# Fitting a nanobody to a bacterial DUF4440 domain

A surface that mixes aromatic rings, polar loops and charged side chains sets a binder a chemical problem. Covering nonpolar groups is generally favorable, but each polar group that loses its water needs a new partner. The target here, a bacterial DUF4440 domain-containing protein, presents such a surface to a 122-residue nanobody.

Target sequence: MISAVEVLTAWDKTLETQDFDHLRKYLSDDFQFENSQGEINNLEHTKTWCTAGALRIGNFKTIRENENYIVATHDVSESDRPASNVLVYAEQAGGRFTYWRIQRAFAV

Starting nanobody: EVQLVESGGGLVQPGGSLTLSCAASGFTVSLYDMAWYRQAPGKKRELVAGIDFLGGLEYMDSVKGRFTISRDNAKNSVYLQMNSLRAEDTAVYYCAARKPGASSTDEANYYWGQGTLVTVSS

The predicted pose of the binder on its target:
Amino acid sequence: MISAVEVLTAWDKTLETQDFDHLRKYLSDDFQFENSQGEINNLEHTKTWCTAGALRIGNFKTIRENENYIVATHDVSESDRPASNVLVYAEQAGGRFTYWRIQRAFAV
Amino acid sequence: EVQLVESGGGLVQPGGSLTLSCAASGFTVSLYDMAWYRQAPGKKRELVAGIDFLGGLEYMDSVKGRFTISRDNAKNSVYLQMNSLRAEDTAVYYCAARKPGASSTDEANYYWGQGTLVTVSS
Repeated sequence: MISAVEVLTAWDKTLETQDFDHLRKYLSDDFQFENSQGEINNLEHTKTWCTAGALRIGNFKTIRENENYIVATHDVSESDRPASNVLVYAEQAGGRFTYWRIQRAFAV
Repeated sequence: EVQLVESGGGLVQPGGSLTLSCAASGFTVSLYDMAWYRQAPGKKRELVAGIDFLGGLEYMDSVKGRFTISRDNAKNSVYLQMNSLRAEDTAVYYCAARKPGASSTDEANYYWGQGTLVTVSS
């Protein structure tokens, strides 16, 4: 089981360093990322945006986790934009995440 | 070469609807922050609606509930559905793209189309 904190830490380390090796070992080759509009991206699209140096994540809060999935929230921060909060649902199998879905929530 | 080509502008009566289209080439719209801006004569260019690479949506207050930004990744295109149009919506509308990792306040980080005119008049 990979915990939400462990994988989200690897996400932020990748965002900070622009080195995908921190995150790559947690993701399957057929990894799918689904954004808030239901658009699905693959591993290469994910690598492209998380190594661009665009954003950071923080304030991780685990709602539920087990050997099959995580549910968590975290903040997203970008230069000169207001922070947002994201709900994550992600599925894991064989020691790697295969599916990652987010929904953005902006502070009121 | 990056290009953004807007279409769909025109003359419309108050309360009417228009759909603006933005065809992109030279980059993948799903990897960029895409937006519609508008500029009325004598006014600053202002953000109308945005859809970021994570699917986050942003709308200026005066268009919320009336305008909808969307993208079609298969056609590499972005749209602005404008409903319940008002005279104050009269402007040149620009499609814009911001590179991943770029500051949102630096105009040099944006690619811009040439614009399409929307006129709302009775």

All structures and effects on binding are model predictions, and none has been measured. Residues are numbered sequentially along each chain, not by an antibody scheme.

In the starting complex, Leu31 of the binder's CDR1 rests on target His45 and Thr48 in a helix. In CDR2, Phe53 meets target Trp49 and Leu55, while Leu54 lies against target Phe33, Trp49 and Ile102 and pairs its backbone with that of target Ser36. Binder Asp52 and Glu58 form salt bridges with target Arg81, framework Arg71 and Asn73 engage target Glu39, and CDR3 reaches target Asp80. Each mutant is built on and compared with the current lead, initially this design.

## D52E + L57E

When D52E + L57E is introduced, the predicted complex is far weaker, so the starting design is retained.

In the lead, binder Asp52 pairs with target Arg81 and Arg104, and Leu57 leans on target Gln37. The mutations lengthen one acid and replace a nonpolar side chain with another acid. Either could disturb CDR2, but the mutant cannot be placed reliably on the target, and their effects cannot be separated.

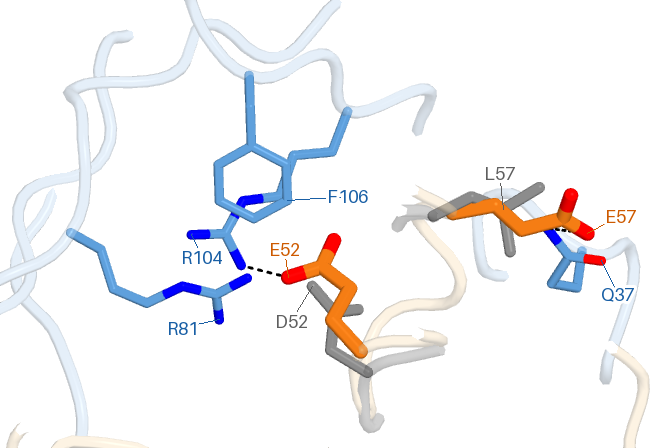
D52E + L57E, with old side chains in gray, new ones in orange, and target Gln37, Arg81, Arg104 and Phe106 in blue. These views use one predicted model apiece and draw its polar contacts as dashes; the text follows the consensus of the predictions, so the two can differ.

## K99R

The K99R mutant is predicted to bind more avidly than the current lead and takes its place.

Neither lysine nor arginine at this CDR3 position keeps a lasting contact with the target. Elsewhere, the backbones of binder Phe53 and Leu54 gain hydrogen bonds to target Asn35 and Ser36, respectively. The benefit may therefore be indirect, arising from how the loops settle.

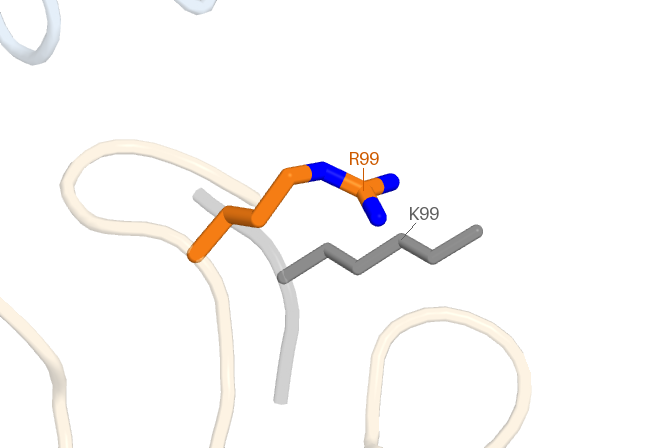
K99R, with no target residue near enough to be drawn.

## T105S

T105S is computed to be an affinity-reducing change and is set aside.

Binder Thr105, in CDR3, only grazes target Glu78. Serine, which keeps the hydroxyl but lacks the methyl group, grazes target Asp80 instead, and binder Ser103 gains a hydrogen bond to that aspartate. These contacts do not explain the loss.

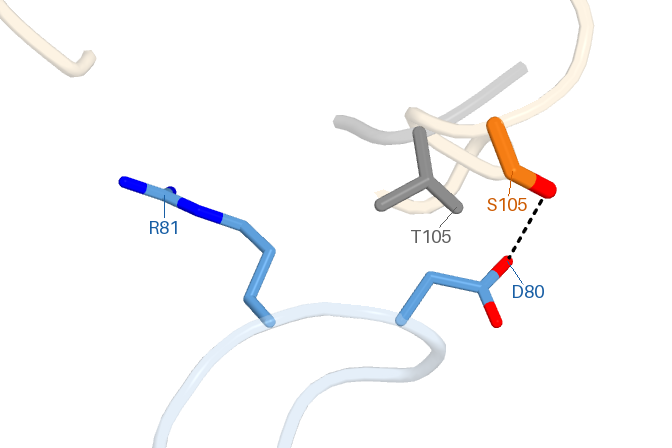
T105S beside target Asp80 and Arg81.

## I51T + P100T

With I51T + P100T, the modelled complex is far weaker, and the K99R lead stands.

Binder Ile51 in CDR2 contacts target Gln37, and Pro100 in CDR3 lies against target Trp49. Proline restrains a loop and offers a nonpolar ring that suits an indole face. Threonine makes both positions more polar, and no dependable binding arrangement emerges. Either mutation could be responsible.

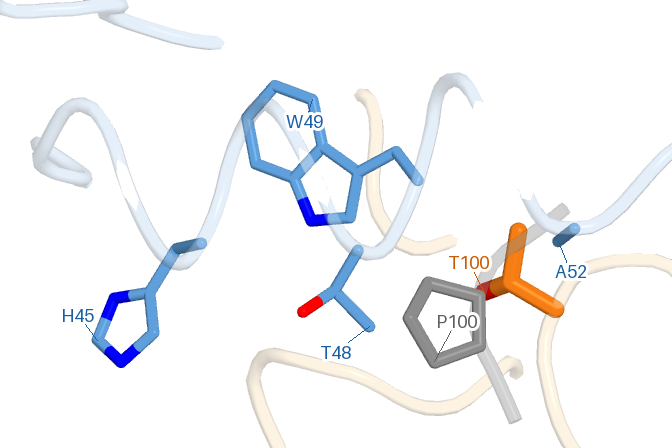
P100T near target His45, Thr48, Trp49 and Ala52.

## L54V

The L54V mutant is expected to bind far less avidly than the current lead and is discarded.

Binder Leu54 reaches Phe33 on a target strand while its backbone hydrogen-bonds to target Ser36. Valine is shorter and branches next to the main chain, so it may both fall short of the ring and strain those bonds. The mutant's position on the target is uncertain, but nonpolar character alone appears insufficient here.

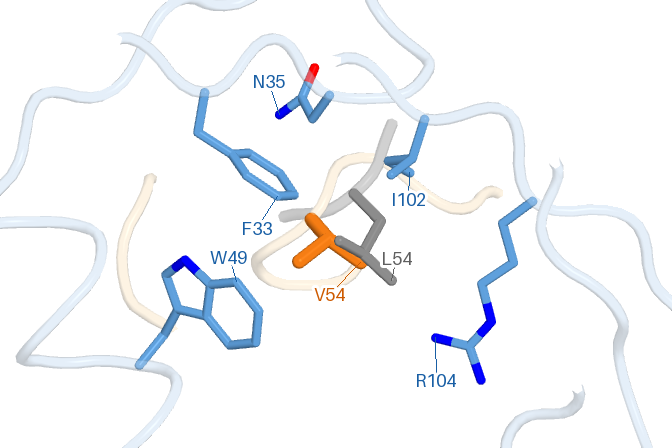
L54V among target Phe33, Asn35, Trp49, Ile102 and Arg104.

## S104E

S104E lowers predicted affinity and is not kept.

In the current lead, binder Ser104 hydrogen-bonds to target Glu78 through both backbone and hydroxyl. Glutamate loses these bonds and merely brushes target Asp80. A carboxylate is plausibly a poor substitute for a small hydrogen-bond donor beside this acidic stretch.

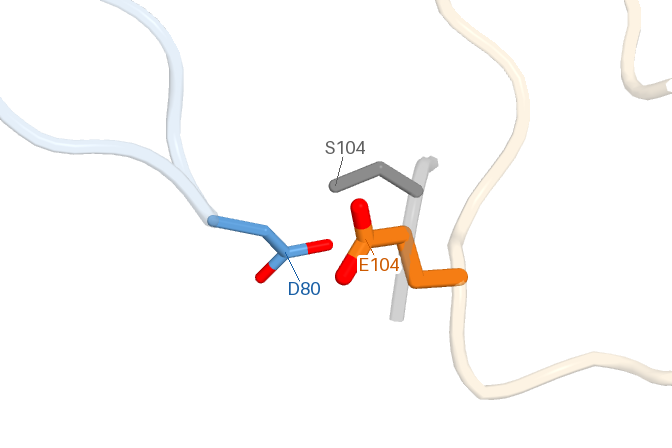
S104E near target Asp80, with the old binder laid onto the new pose.

## G56T

When G56T is introduced, the predicted complex is about as tight as before, so the lead is unchanged.

Binder Gly56 in CDR2 makes only glancing contact with target Ser36 and Arg104. Threonine reaches target Phe106, but the salt bridge from binder Glu58 to target Arg81 disappears. The position tolerates a side chain, and the gain and loss may cancel.

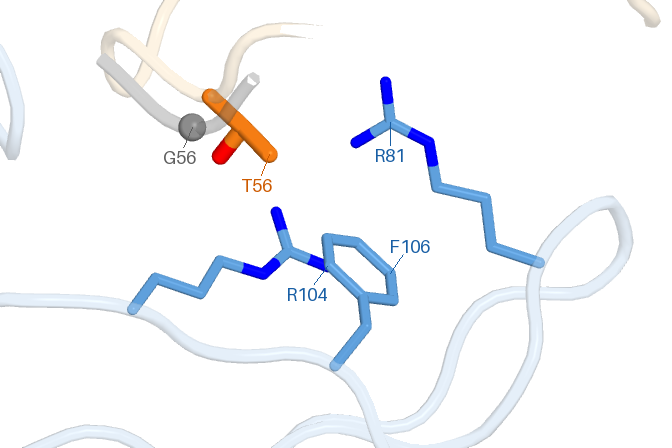
G56T with target Arg81, Arg104 and Phe106.

## T105D

The T105D mutant is predicted to bind less avidly than the current lead and is dropped.

Aspartate trades threonine's faint contact with target Glu78 for a negative charge near target Asp80. Binder Leu54 also loses a backbone hydrogen bond to target Ser36. Repulsion may contribute, but it cannot be the whole account of this position, since neutral serine also fares worse.

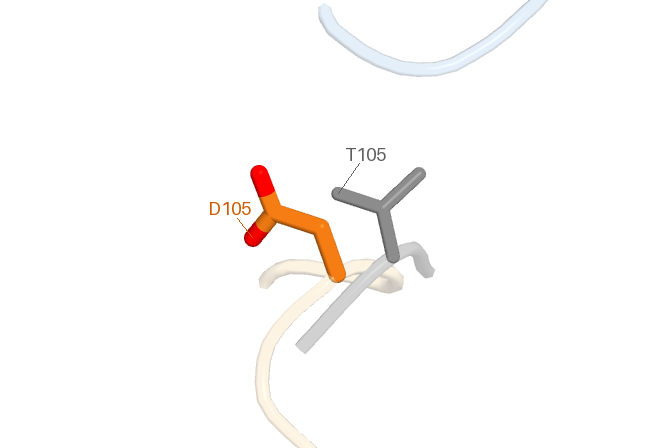
T105D, with the old binder laid onto the new pose and no target residue close enough to show.

## S30K + G55S

S30K + G55S is a strongly affinity-reducing change in the model, and neither mutation is retained.

Binder Ser30 in CDR1 sits against target Glu39, and the Gly55 backbone hydrogen-bonds to target Gln37. Lysine might seem a good partner for the glutamate, yet the mutant has no reliable placement. Its bulk may interfere, or position 55 may need glycine's small size and backbone freedom. The pair cannot distinguish these explanations.

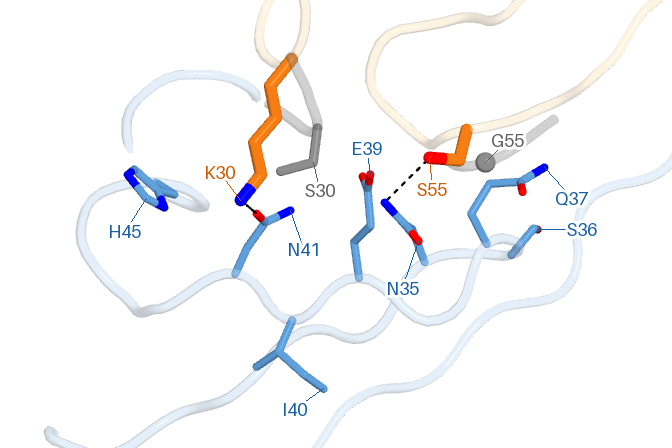
S30K + G55S with target Asn35, Ser36, Gln37, Glu39, Ile40, Asn41 and His45.

## T105L

With T105L, the computed complex is weaker, and threonine stays.

Leucine exchanges a marginal contact with target Glu78 for one with Asp80, finding no nonpolar partner. Smaller, charged and larger replacements have all lost ground. Threonine's branched, hydroxyl-bearing side chain may help shape CDR3, although the contacts do not establish this.

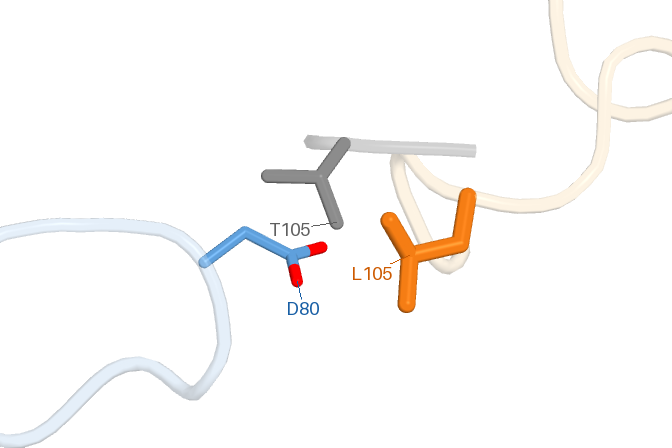
T105L near target Asp80, with the old binder superimposed on the new pose.

## L31I + L54F

The L31I + L54F mutant is expected to bind more avidly than the current lead, so both mutations join K99R.

Binder Leu31 contacts target Asn41 and His45, with a backbone hydrogen bond to the latter. Isoleucine instead lies along the target helix, against His45, Thr48 and Trp49. Binder Phe54 preserves the contact with target Phe33 and the backbone bonds to Ser36, and extends to Trp49, Ile102 and Arg104. Nearby, binder Ser30 gains a hydrogen bond to target Asn41, while Phe53 leaves target Leu55 and picks up Phe33 and Asn41.

The larger ring plausibly fills the space between helix and strands more fully, consistent with the poor result for valine. Neither mutation is tested alone, however, so the credit belongs to the pair.

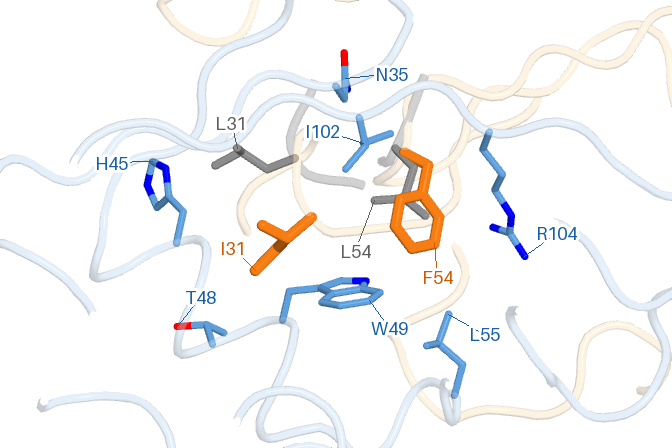
L31I + L54F among target Asn35, His45, Thr48, Trp49, Leu55, Ile102 and Arg104.

## G55Q

G55Q sharply reduces predicted affinity and is rejected.

Binder Gly55 brings its backbone within hydrogen-bonding distance of target Gln37. With glutamine, the model finds no trustworthy arrangement of the complex. This single mutation suggests that a side chain crowds the target loop or distorts CDR2, which would also fit the result for S30K + G55S.

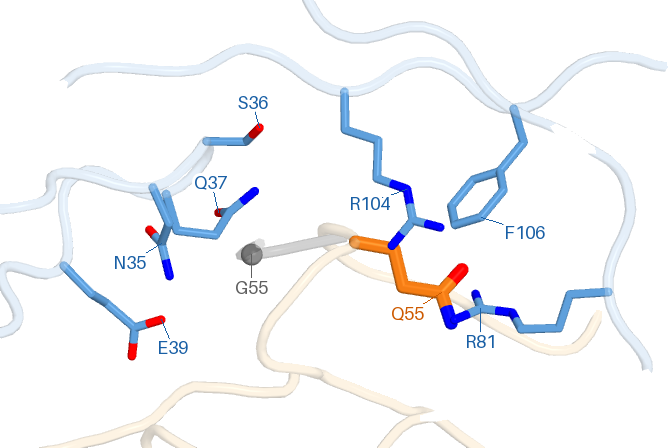
G55Q laid onto the earlier design's pose, with target Asn35, Ser36, Gln37, Glu39, Arg81, Arg104 and Phe106.

## G56F

When G56F is introduced, the predicted complex is tighter, and this mutant becomes the current lead.

In the preceding lead, binder Gly56 has no persistent target contact. Phenylalanine spreads across target Ser36 and the strand residues Val86, Ile102, Gln103 and Arg104. A flat ring suits this patch because it can cover aliphatic groups and lie alongside arginine. Threonine, tried on an earlier lead without benefit, offers much less surface.

The surroundings adjust too. Binder Asp33 gains a salt bridge to target Arg81 and Gly55 a backbone hydrogen bond to target Ser36, while target Arg104 loses its salt bridge with binder Asp52 and its contact with Phe54. The gains apparently outweigh these losses.

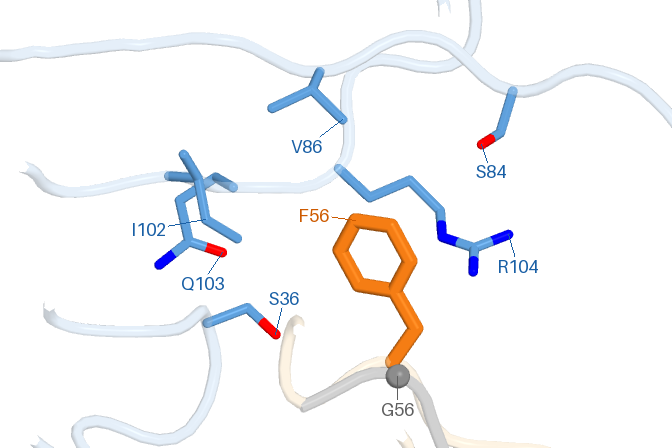
G56F against target Ser36, Ser84, Val86, Ile102, Gln103 and Arg104.

## L57Y

The L57Y mutant is predicted to bind less avidly than the current lead and is not adopted.

Tyrosine keeps leucine's contact with target Gln37 and adds a hydrogen bond to it. However, binder Thr28 parts from target His45, Ile31 from target Trp49, and Asp33 from target Arg81. The bulkier ring may shift the binder, gaining a local bond at the expense of CDR1.

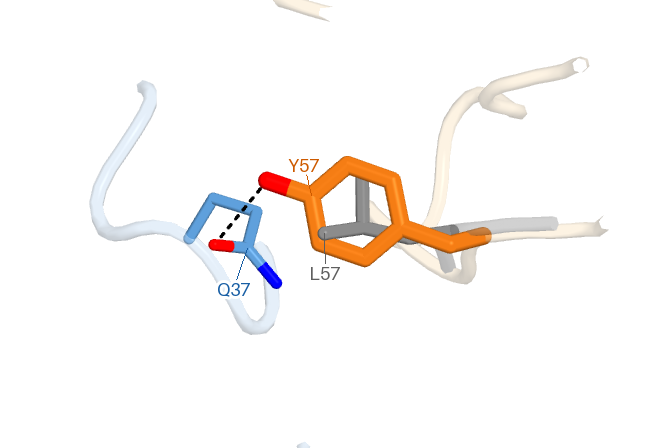
L57Y beside target Gln37.

## L57H

L57H is computed to reduce affinity greatly, so leucine remains.

Histidine also rests on target Gln37, but the interface rearranges. Binder Asp52 and Phe54 regain target Arg104, and Phe56 reaches target Phe106. Meanwhile, binder Asp33 loses target Arg81, Phe54 loses target Val76, and Gly55 loses its bond to target Ser36. Leucine may seat CDR2 better than either ring, although these mixed changes do not explain the size of the penalty.

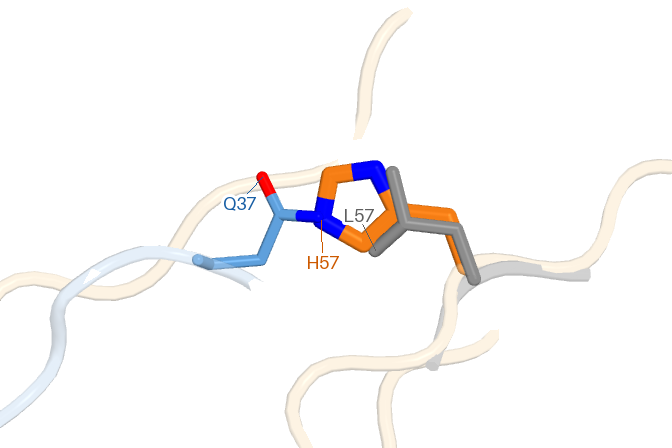
L57H beside target Gln37.

## F53M

With F53M, the modelled complex is weaker, and the lead keeps phenylalanine.

Binder Phe53 nestles against target Phe33, Asn41 and Trp49. Methionine preserves the backbone hydrogen bond to target Asn35, but its side chain retains only Trp49. Binder Thr28 and Pro100 also lose touch with target His45 and Ala52, respectively. A flexible chain probably cannot span this aromatic cluster as a broad, rigid ring does.

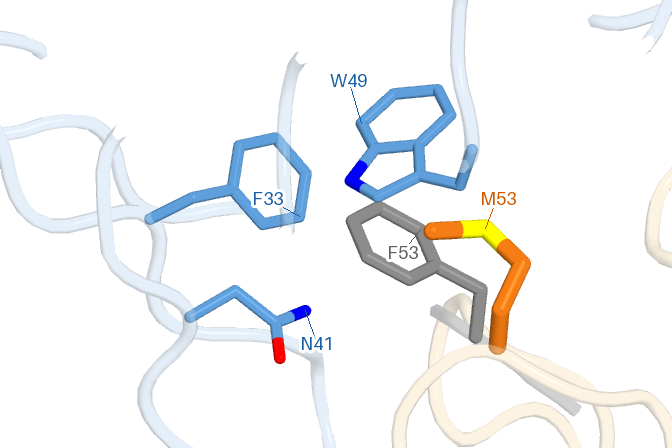
F53M with target Phe33, Asn41 and Trp49.

## T28V + R98S

The T28V + R98S mutant is expected to bind about as well as the current lead and does not replace it.

Valine resembles threonine in shape and maintains the contact with target His45. Serine at binder position 98 removes a positive charge near target Arg81 but makes no lasting contact itself. Binder Ile31 loses target Trp49, and Asp33 its salt bridge to target Arg81, perhaps offsetting any relief from repulsion.

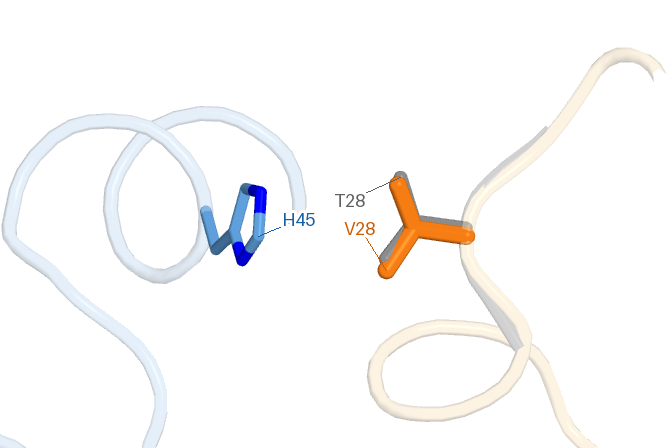
T28V beside target His45.

## The resulting design

The best design carries L31I + L54F + G56F + K99R. Its interface is modelled with confidence, and it is predicted to bind far better than the starting nanobody.

Final sequence: EVQLVESGGGLVQPGGSLTLSCAASGFTVSIYDMAWYRQAPGKKRELVAGIDFFGFLEYMDSVKGRFTISRDNAKNSVYLQMNSLRAEDTAVYYCAARRPGASSTDEANYYWGQGTLVTVSS

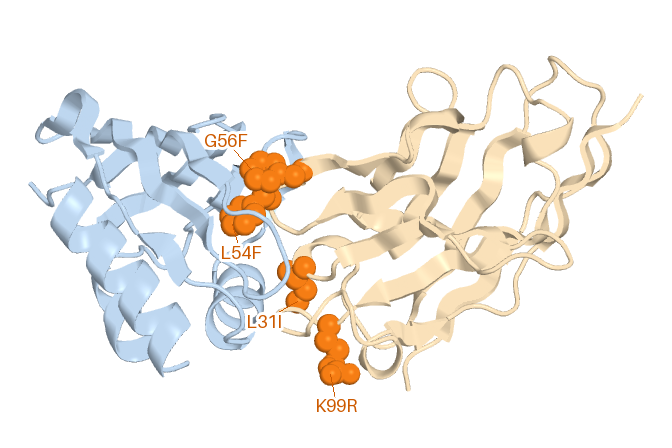
The whole final complex, with the target pale blue, the binder pale orange, and side chains that differ from the start as orange spheres.

## What this target wants from a binder

The predictions favor an interface centered on an aromatic CDR2. Binder Phe53 and Phe54 cover target Phe33 and Trp49, while Phe56 covers the strand surface around target Val86 and Ile102. Backbone hydrogen bonds tie this segment to target Asn35, Ser36 and Gln37, with glycine preferred at binder position 55 and leucine at 57.

Around this core, the favored design sets nonpolar Ile31 and Pro100 against the target helix and matches charges, placing binder Arg71 by target Glu39 and Asp33 by target Arg81. In CDR3, the predictions prefer a small hydrogen-bonding serine at 104, along with Arg99 and Thr105, even though those two make little or no direct contact.

They argue against shortening binder position 54, removing the ring at 53, adding a side chain at 55, putting a polar ring at 57, and placing acids at 104 or 105 near target Asp80.